Student: The binder covers a patch of two short helices and their neighbouring loops on a DUF2505 family protein from Nostoc sp.

The target is: MVRFTTTHEITCDQDTFWNKFFNEDWNTQVYKEGLGYTEFTILEQQTESNADISRKVRMIPNIDLPGPVAKIFGTNLTFLEEGKFVKETQVWDSKKIPSTFADKIRWEETIRIESLENNKIRRIIETTLEAKIFGVGGLIESSFEKYIRQEADQSAFTYNKLLLSM

The starting design, an 81-residue helical minibinder, is: MEEYIKKLKELAKELKIFKKWTDEDLKEFKDYFEDKGGDPEFFKEFYDAFKEFKKSGNPEAVLKFKELLEELDREIDKLLQ

Folding the sequences together gives this model.
Amino acid sequence: MVRFTTTHEITCDQDTFWNKFFNEDWNTQVYKEGLGYTEFTILEQQTESNADISRKVRMIPNIDLPGPVAKIFGTNLTFLEEGKFVKETQVWDSKKIPSTFADKIRWEETIRIESLENNKIRRIIETTLEAKIFGVGGLIESSFEKYIRQEADQSAFTYNKLLLSM
Amino acid sequence: MEEYIKKLKELAKELKIFKKWTDEDLKEFKDYFEDKGGDPEFFKEFYDAFKEFKKSGNPEAVLKFKELLEELDREIDKLLQ
Repeated sequence: MVRFTTTHEITCDQDTFWNKFFNEDWNTQVYKEGLGYTEFTILEQQTESNADISRKVRMIPNIDLPGPVAKIFGTNLTFLEEGKFVKETQVWDSKKIPSTFADKIRWEETIRIESLENNKIRRIIETTLEAKIFGVGGLIESSFEKYIRQEADQSAFTYNKLLLSM
Repeated sequence: MEEYIKKLKELAKELKIFKKWTDEDLKEFKDYFEDKGGDPEFFKEFYDAFKEFKKSGNPEAVLKFKELLEELDREIDKLLQ
């Protein structure tokens, strides 16, 4: 099991960040245009009466795994993301369920925001990743951590790029 | 006897995914292992067991490869803390 945190500065306020985070057109620009995802499809998104938001997404990321890891997962790896935003705490909690080895892979994320001066926020993503695949769990966890860190860097860059162009 | 054979068949099924690994894949895995500070002599032992497992399917090769997979996983966990 690995647990790590990424932090990035984004030039917007907190309300703007969450508004974009749940906006379908914005997600298409970030994930498909910016990150090169083959698919990012919002299957469900529901806002509750207390302003909590639940979402399910089918995703096919542009993931570049080392050959031995890629061969473990095969050629058709997809993910189902299920998450909930709690308005009172302003925290997004999610899990990503792979199309294969779903009973062996735990991938959970928490996103929270700290407001900064000068129309900036700090996006804080905490990730827990566990792969219970016989004999190679550590290799898989390390490979996915590297990918997740690179994706977080690129997503923050894409957010800032798109926000500047507004 | 029947139970032992069933357990070996289940183990061989779990290990089937590794039969797709090539020498190129093992070189990448070796580079990863050494980049994390892993002992090259250990990886050589693992590589030899993998080659025998891939070439053969006999119970001895399967059990040896399983043993070294488990040891490799423990070594990687130590290196990653």

Tutor: That patch offers greasy side chains, exposed backbone around glycines, and a little charge. All structures and binding outcomes here are computed, and none has been measured. Each candidate is built on and compared with the incumbent, the best design so far.

Student: Categorise the predicted effect on affinity of the binder replacements p.Ile5Lys + p.Asp25Glu + p.Lys44Tyr.

Tutor: Strongly affinity-reducing. Only Asp25, in the binder's second helix, has steady target contacts beforehand, resting against Pro68 and forming a salt bridge with Lys71. The candidate cannot be placed reliably, so the blame can't be assigned. The starting design stays.

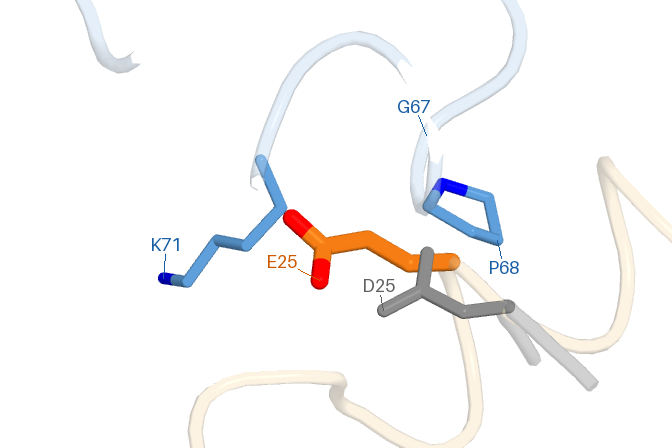
Binder replacement p.Asp25Glu near target Gly67, Pro68 and Lys71, with the old side chain gray, the new one orange and target residues blue. Here and below, any dashes link polar atoms that lie close in one sampled model; the text goes by what most predictions agree on, which may be fewer bonds.

Student: Tell me whether p.Lys36Tyr + p.Leu69Asn + p.Glu70Arg + p.Asp73Glu leaves predicted binding better or worse.

Tutor: Far worse, with no dependable binding arrangement. Lys36 only grazes target Ser142, but in the incumbent's fourth helix, Leu69 and Glu70 lie against target Phe134, and Asp73 hydrogen-bonds to the backbone of Gly137 and Gly138. Changing that whole face may spoil its fit to the loop.

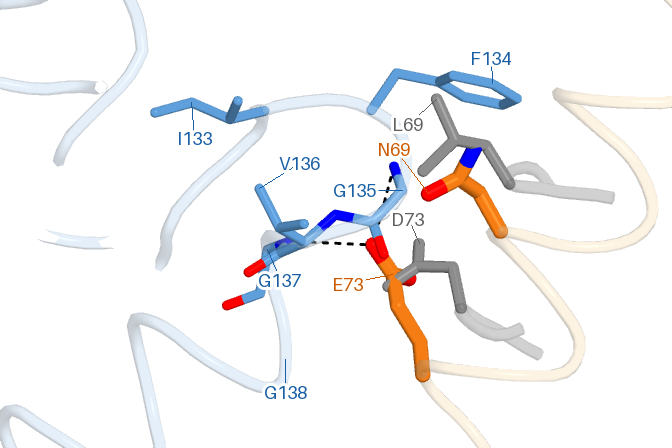
Binder replacements p.Asp73Glu and p.Leu69Asn beside target Ile133 through Gly138.

Student: With p.Glu14Asp + p.Lys20Glu + p.Glu28Lys, would you expect a stronger or weaker binder?

Tutor: Weaker. The incumbent's Glu14 and Lys20 merely brush target Phe134 and Lys71, while Glu28 touches Pro68 and hydrogen-bonds to the Gly67 backbone. Lysine cannot accept a hydrogen bond as glutamate can, but the candidate's placement is too uncertain to trace the loss.

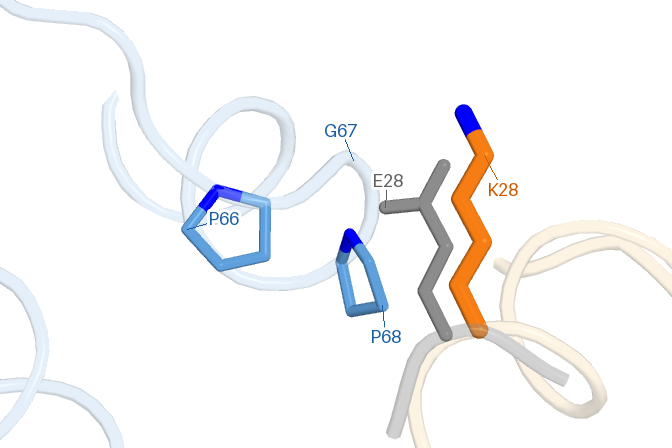
Binder replacement p.Glu28Lys near target Pro66, Gly67 and Pro68.

Student: Does p.Leu11Ala + p.Glu28Ile + p.Phe29Leu represent a predicted improvement in binding?

Tutor: Yes, and it becomes the incumbent. Ile28 gives up the Gly67 hydrogen bond but keeps contact with target Pro68, a natural partner for a nonpolar side chain. Ala11 lets go of Phe134, and Leu29 only skims Leu139, where phenylalanine sat firmly. Meanwhile, binder Trp21 reaches Val136 and Lys20 gains a backbone hydrogen bond with Lys71. Smaller side chains may let the binder settle differently, though no replacement can be credited alone.

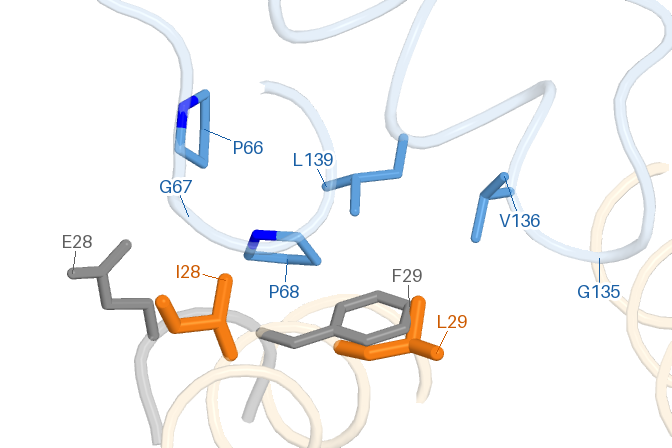
Binder replacements p.Glu28Ile and p.Phe29Leu with target Gly67, Pro68, Val136 and Leu139.

Student: How would you categorise p.Phe18Tyr in predicted affinity?

Tutor: Affinity-enhancing, so it is carried forward. Phe18, in the first helix, lies against target Ile72 and Phe134. Tyrosine keeps the Ile72 contact and trades packing on Phe134 for a hydrogen bond to its backbone. Binder Asp73 picks up Phe134, while Lys20 loses its bond to Lys71. The likely benefit is a hydroxyl that satisfies exposed backbone without sacrificing the ring.

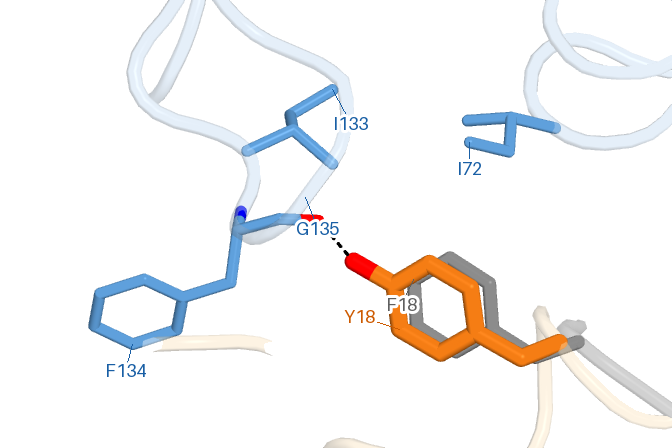
Binder replacement p.Phe18Tyr with target Ile72, Ile133, Phe134 and Gly135.

Student: Is modelled binding better or worse with p.Asp25Glu alone?

Tutor: Far worse. Glutamate keeps the contact with target Pro68 and the Lys71 salt bridge, and even reaches Gly67, so the contacts don't explain the drop. Perhaps the longer side chain fits only with strain. This replacement could also account for the first candidate's decline.

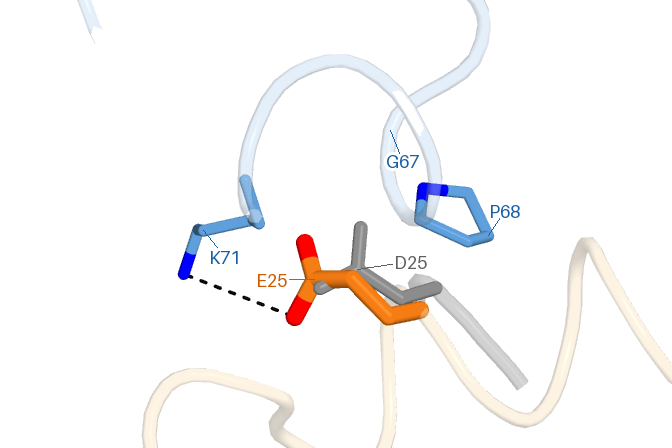
Binder replacement p.Asp25Glu with target Gly67, Pro68 and Lys71.

Student: Would p.Thr22Trp + p.Asp25Arg + p.Leu69His + p.Asp73Met give a stronger or weaker binder in the predictions?

Tutor: Much weaker, with no trustworthy placement. Arg25 puts positive charge where aspartate pairs with target Lys71, which Thr22 just grazes. Methionine cannot reproduce Asp73's side-chain hydrogen bonding, now directed at the Gly135 backbone, and histidine replaces a leucine lying against Phe134 and Gly135. Any of these could contribute.

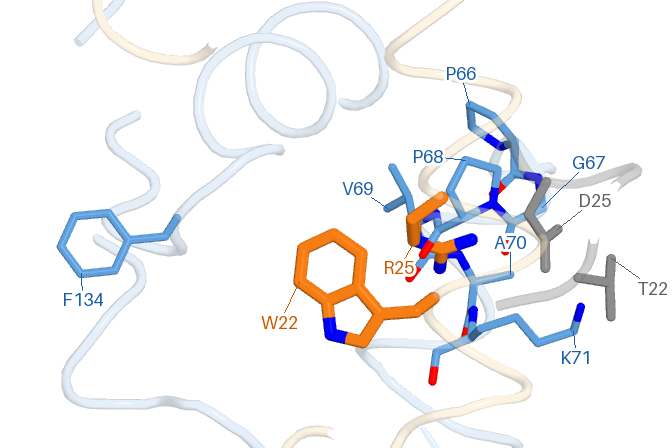
Binder replacements p.Asp25Arg and p.Thr22Trp, laid onto the earlier design's pose, with target Pro66 through Lys71 and Phe134.

Student: Is p.Tyr32Trp + p.Leu69Ala + p.Glu70Ile + p.Leu80Lys expected to improve binding?

Tutor: Yes, and this is the new incumbent. Tyr32 touches target Leu139 and bonds to the Gly138 backbone; the broader Trp32 covers Gly138, Leu139 and Ser142 and bonds to Ser142. Ala69 stays against Phe134 and forms a backbone-to-backbone hydrogen bond with Gly135, perhaps because it allows a closer approach. Ile70 gives Phe134 a greasier neighbour, and Lys80 forms a salt bridge with Glu141 where leucine had no steady partner. Binder Tyr18 and Lys66 also settle against Phe134, and Leu29 against Leu139. The gain belongs to the whole set.

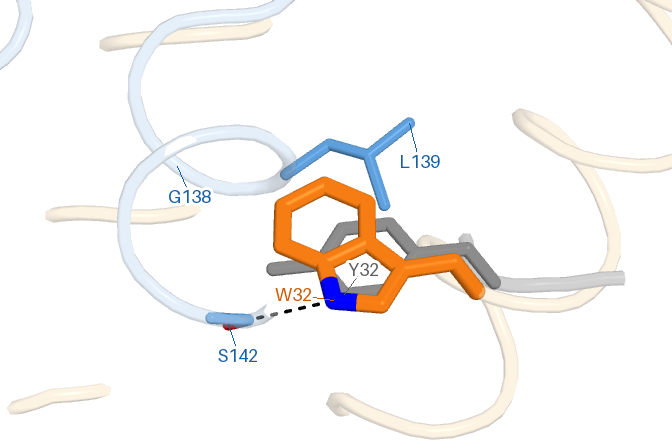
Binder replacement p.Tyr32Trp with target Gly138, Leu139 and Ser142.

Student: Which category of predicted effect fits p.Glu14Asp?

Tutor: Affinity-reducing. Both acids touch target Phe134 from the first helix, but with aspartate, binder Tyr18 loses its packing against that residue. The shorter side chain may support this cluster less well, so Glu14 stays.

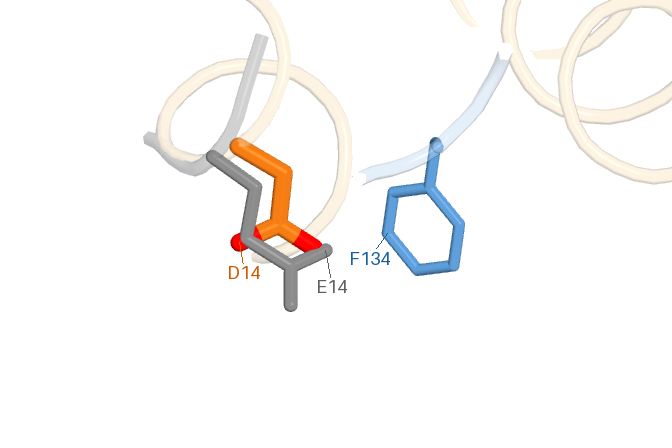
Binder replacement p.Glu14Asp beside target Phe134.

Student: Tell me whether p.Lys64Arg makes predicted binding better or worse.

Tutor: Neither; it looks about equal. This fourth-helix position has no lasting target contact with either residue, and the charge is preserved. The incumbent stands.

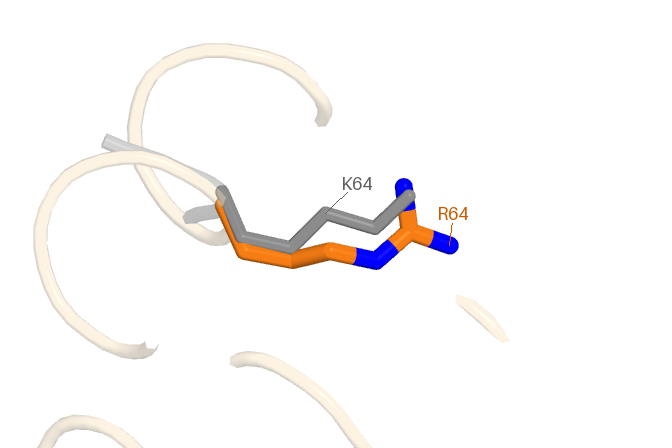
Binder replacement p.Lys64Arg, with no target residue close enough to draw.

Student: If p.Tyr18Phe + p.Asp25Tyr + p.Ile28Met + p.Leu29Ile were made, would you predict a stronger or weaker binder?

Tutor: Much weaker, and the complex becomes uncertain. The candidate removes the hydroxyl that presumably bonds to target Phe134 and the charge that pairs with Lys71, while reshaping the side chains against Pro68 and Leu139. The earlier single replacements make positions 18 and 25 the likeliest suspects.

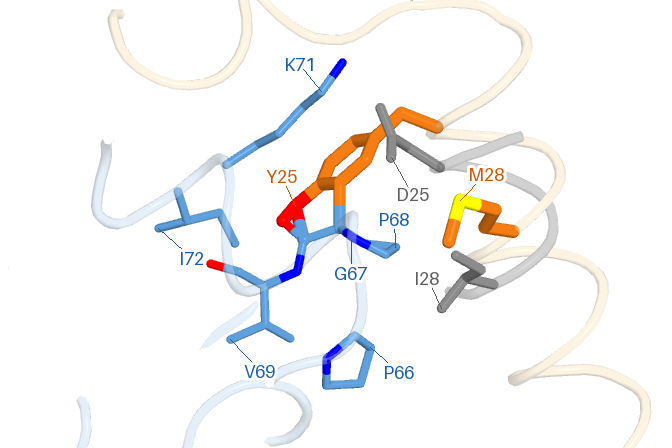
Binder replacements p.Asp25Tyr and p.Ile28Met near target Pro68, Lys71 and Ile72.

Student: Does p.Glu14Asp + p.Thr22Asp + p.Leu72Ile improve modelled binding?

Tutor: No, it is a regression. Asp22, in a binder loop, turns a glancing contact with target Lys71 into a salt bridge. The binder's Ile72 touches Gly135 as leucine did, and its Leu29 gains Val136. But Asp14, while still touching Phe134, again comes with Tyr18 losing its packing there. That replacement may explain the result, leaving the new bridge's value unknown.

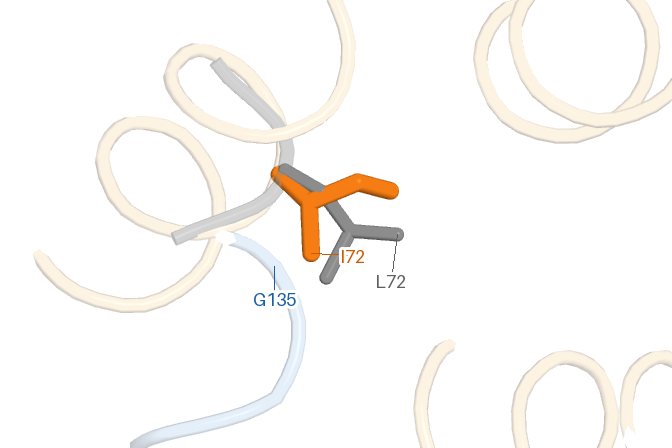
Binder replacement p.Leu72Ile beside target Gly135.

Student: Categorise the expected effect of p.Tyr18Trp + p.Leu29Tyr + p.Trp32Tyr + p.Ile70Met.

Tutor: Strongly affinity-reducing. Trp18 keeps the bond to the target's Phe134 backbone but shifts from Ile72 and Phe134 onto Gly135 and Val136. Tyr29 keeps Leu139 and bonds to the Gly135 backbone, Tyr32 trades Ser142 for a bond to Gly138, and Met70 stays on Phe134. Binder Ala69 and Leu72 lose their hold on Gly135. Larger rings at 18 and 29 may crowd the loop away from the fourth helix.

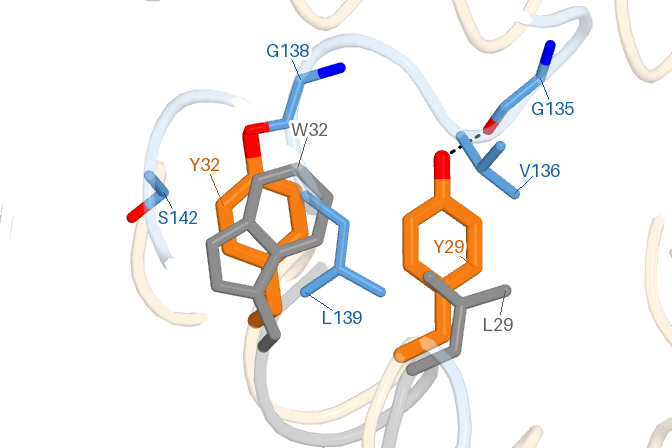
Binder replacements p.Trp32Tyr and p.Leu29Tyr with target Gly135, Val136, Gly138, Leu139 and Ser142.

Student: Does p.Ile17Val leave predicted binding better or worse?

Tutor: Neither; it is about the same. Valine still reaches target Ile72 from the first helix, and binder Lys20 comes to rest against Lys71. A slightly smaller branched side chain seems sufficient, but the incumbent keeps Ile17.

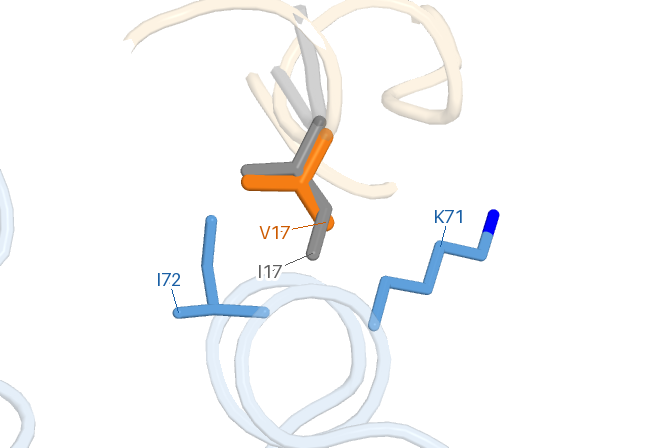
Binder replacement p.Ile17Val with target Lys71 and Ile72.

Student: Would you expect stronger or weaker binding from p.Ile17Trp + p.Trp21Ile + p.Trp32Gln + p.Leu72Ser?

Tutor: Much weaker. The loop residue Trp21 spans target Pro68, Lys71, Ile72 and Val136 and bonds to the Pro68 backbone; isoleucine merely touches Pro68. Gln32 leaves the Gly138 to Ser142 stretch for Pro66. Trp17 keeps Ile72 and adds Val136 and a bond to the Phe134 backbone, while Tyr18 loses Ile72. Ser72 bonds to the Gly135 backbone instead of packing there. The new hydrogen bonds apparently cannot make up for the lost aromatic coverage.

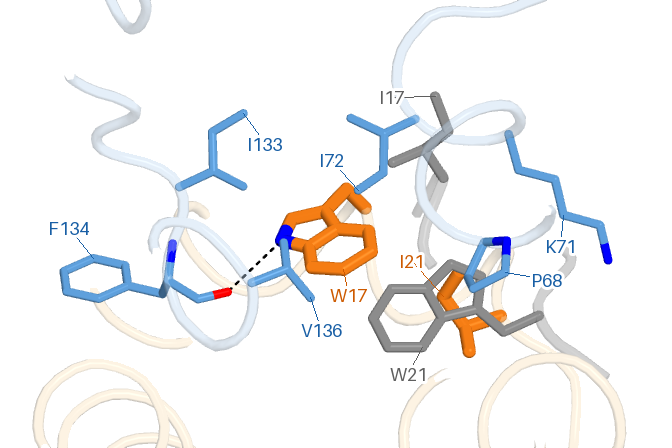
Binder replacements p.Trp21Ile and p.Ile17Trp with target Pro68, Lys71, Ile72, Phe134 and Val136.

Student: Is p.Glu10Gln a predicted improvement?

Tutor: No; binding looks neither better nor worse. Neither residue engages the target steadily from this first-helix position, so the charge seems to matter little. The incumbent is unchanged.

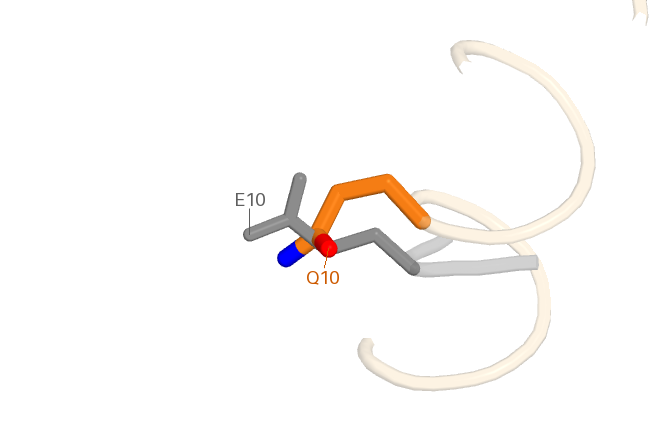
Binder replacement p.Glu10Gln, with no target residue near enough to show.

Student: Which design comes out best overall?

Tutor: The one carrying p.Leu11Ala + p.Phe18Tyr + p.Glu28Ile + p.Phe29Leu + p.Tyr32Trp + p.Leu69Ala + p.Glu70Ile + p.Leu80Lys. It is predicted to bind far better than the start, with a confidently modelled interface.

Its sequence is: MEEYIKKLKEAAKELKIYKKWTDEDLKILKDWFEDKGGDPEFFKEFYDAFKEFKKSGNPEAVLKFKELAIELDREIDKLKQ

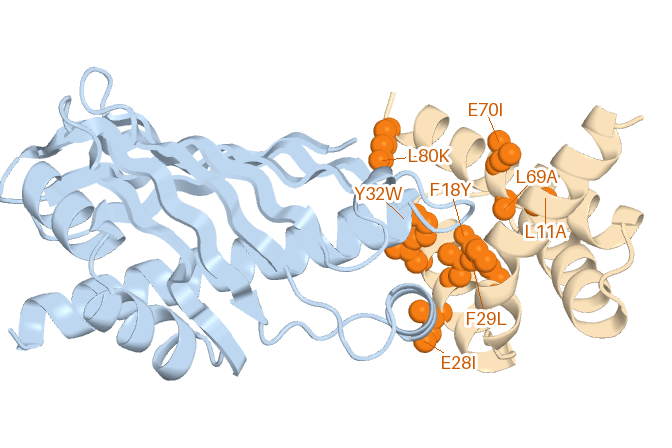
The whole final complex, with the target pale blue, the binder pale orange and side chains that differ from the start as orange spheres.

Student: What does this target want from a binder?

Tutor: Around target Pro68, Lys71 and Ile72, the predictions favor binder Trp21, a short acid at 25, and branched nonpolar residues at 17 and 28. At the Phe134 and Gly135 loop, they favor Tyr18 with its hydrogen bond and Glu14, alongside a fourth helix presenting small Ala69, greasy Ile70 and Leu72, and hydrogen-bonding Asp73. Further along, they favor Leu29 and Trp32 against Leu139, and Lys80 opposite Glu141. Only the preferences at 14, 17, 18 and 25 rest on single replacements; the others are inferred from combinations and contacts.

The predictions argue against lengthening Asp25 or shortening Glu14, even with the charge preserved. More tentatively, they discourage removing the tryptophans, crowding positions 18 and 29, or accepting new hydrogen bonds at the expense of a close fit.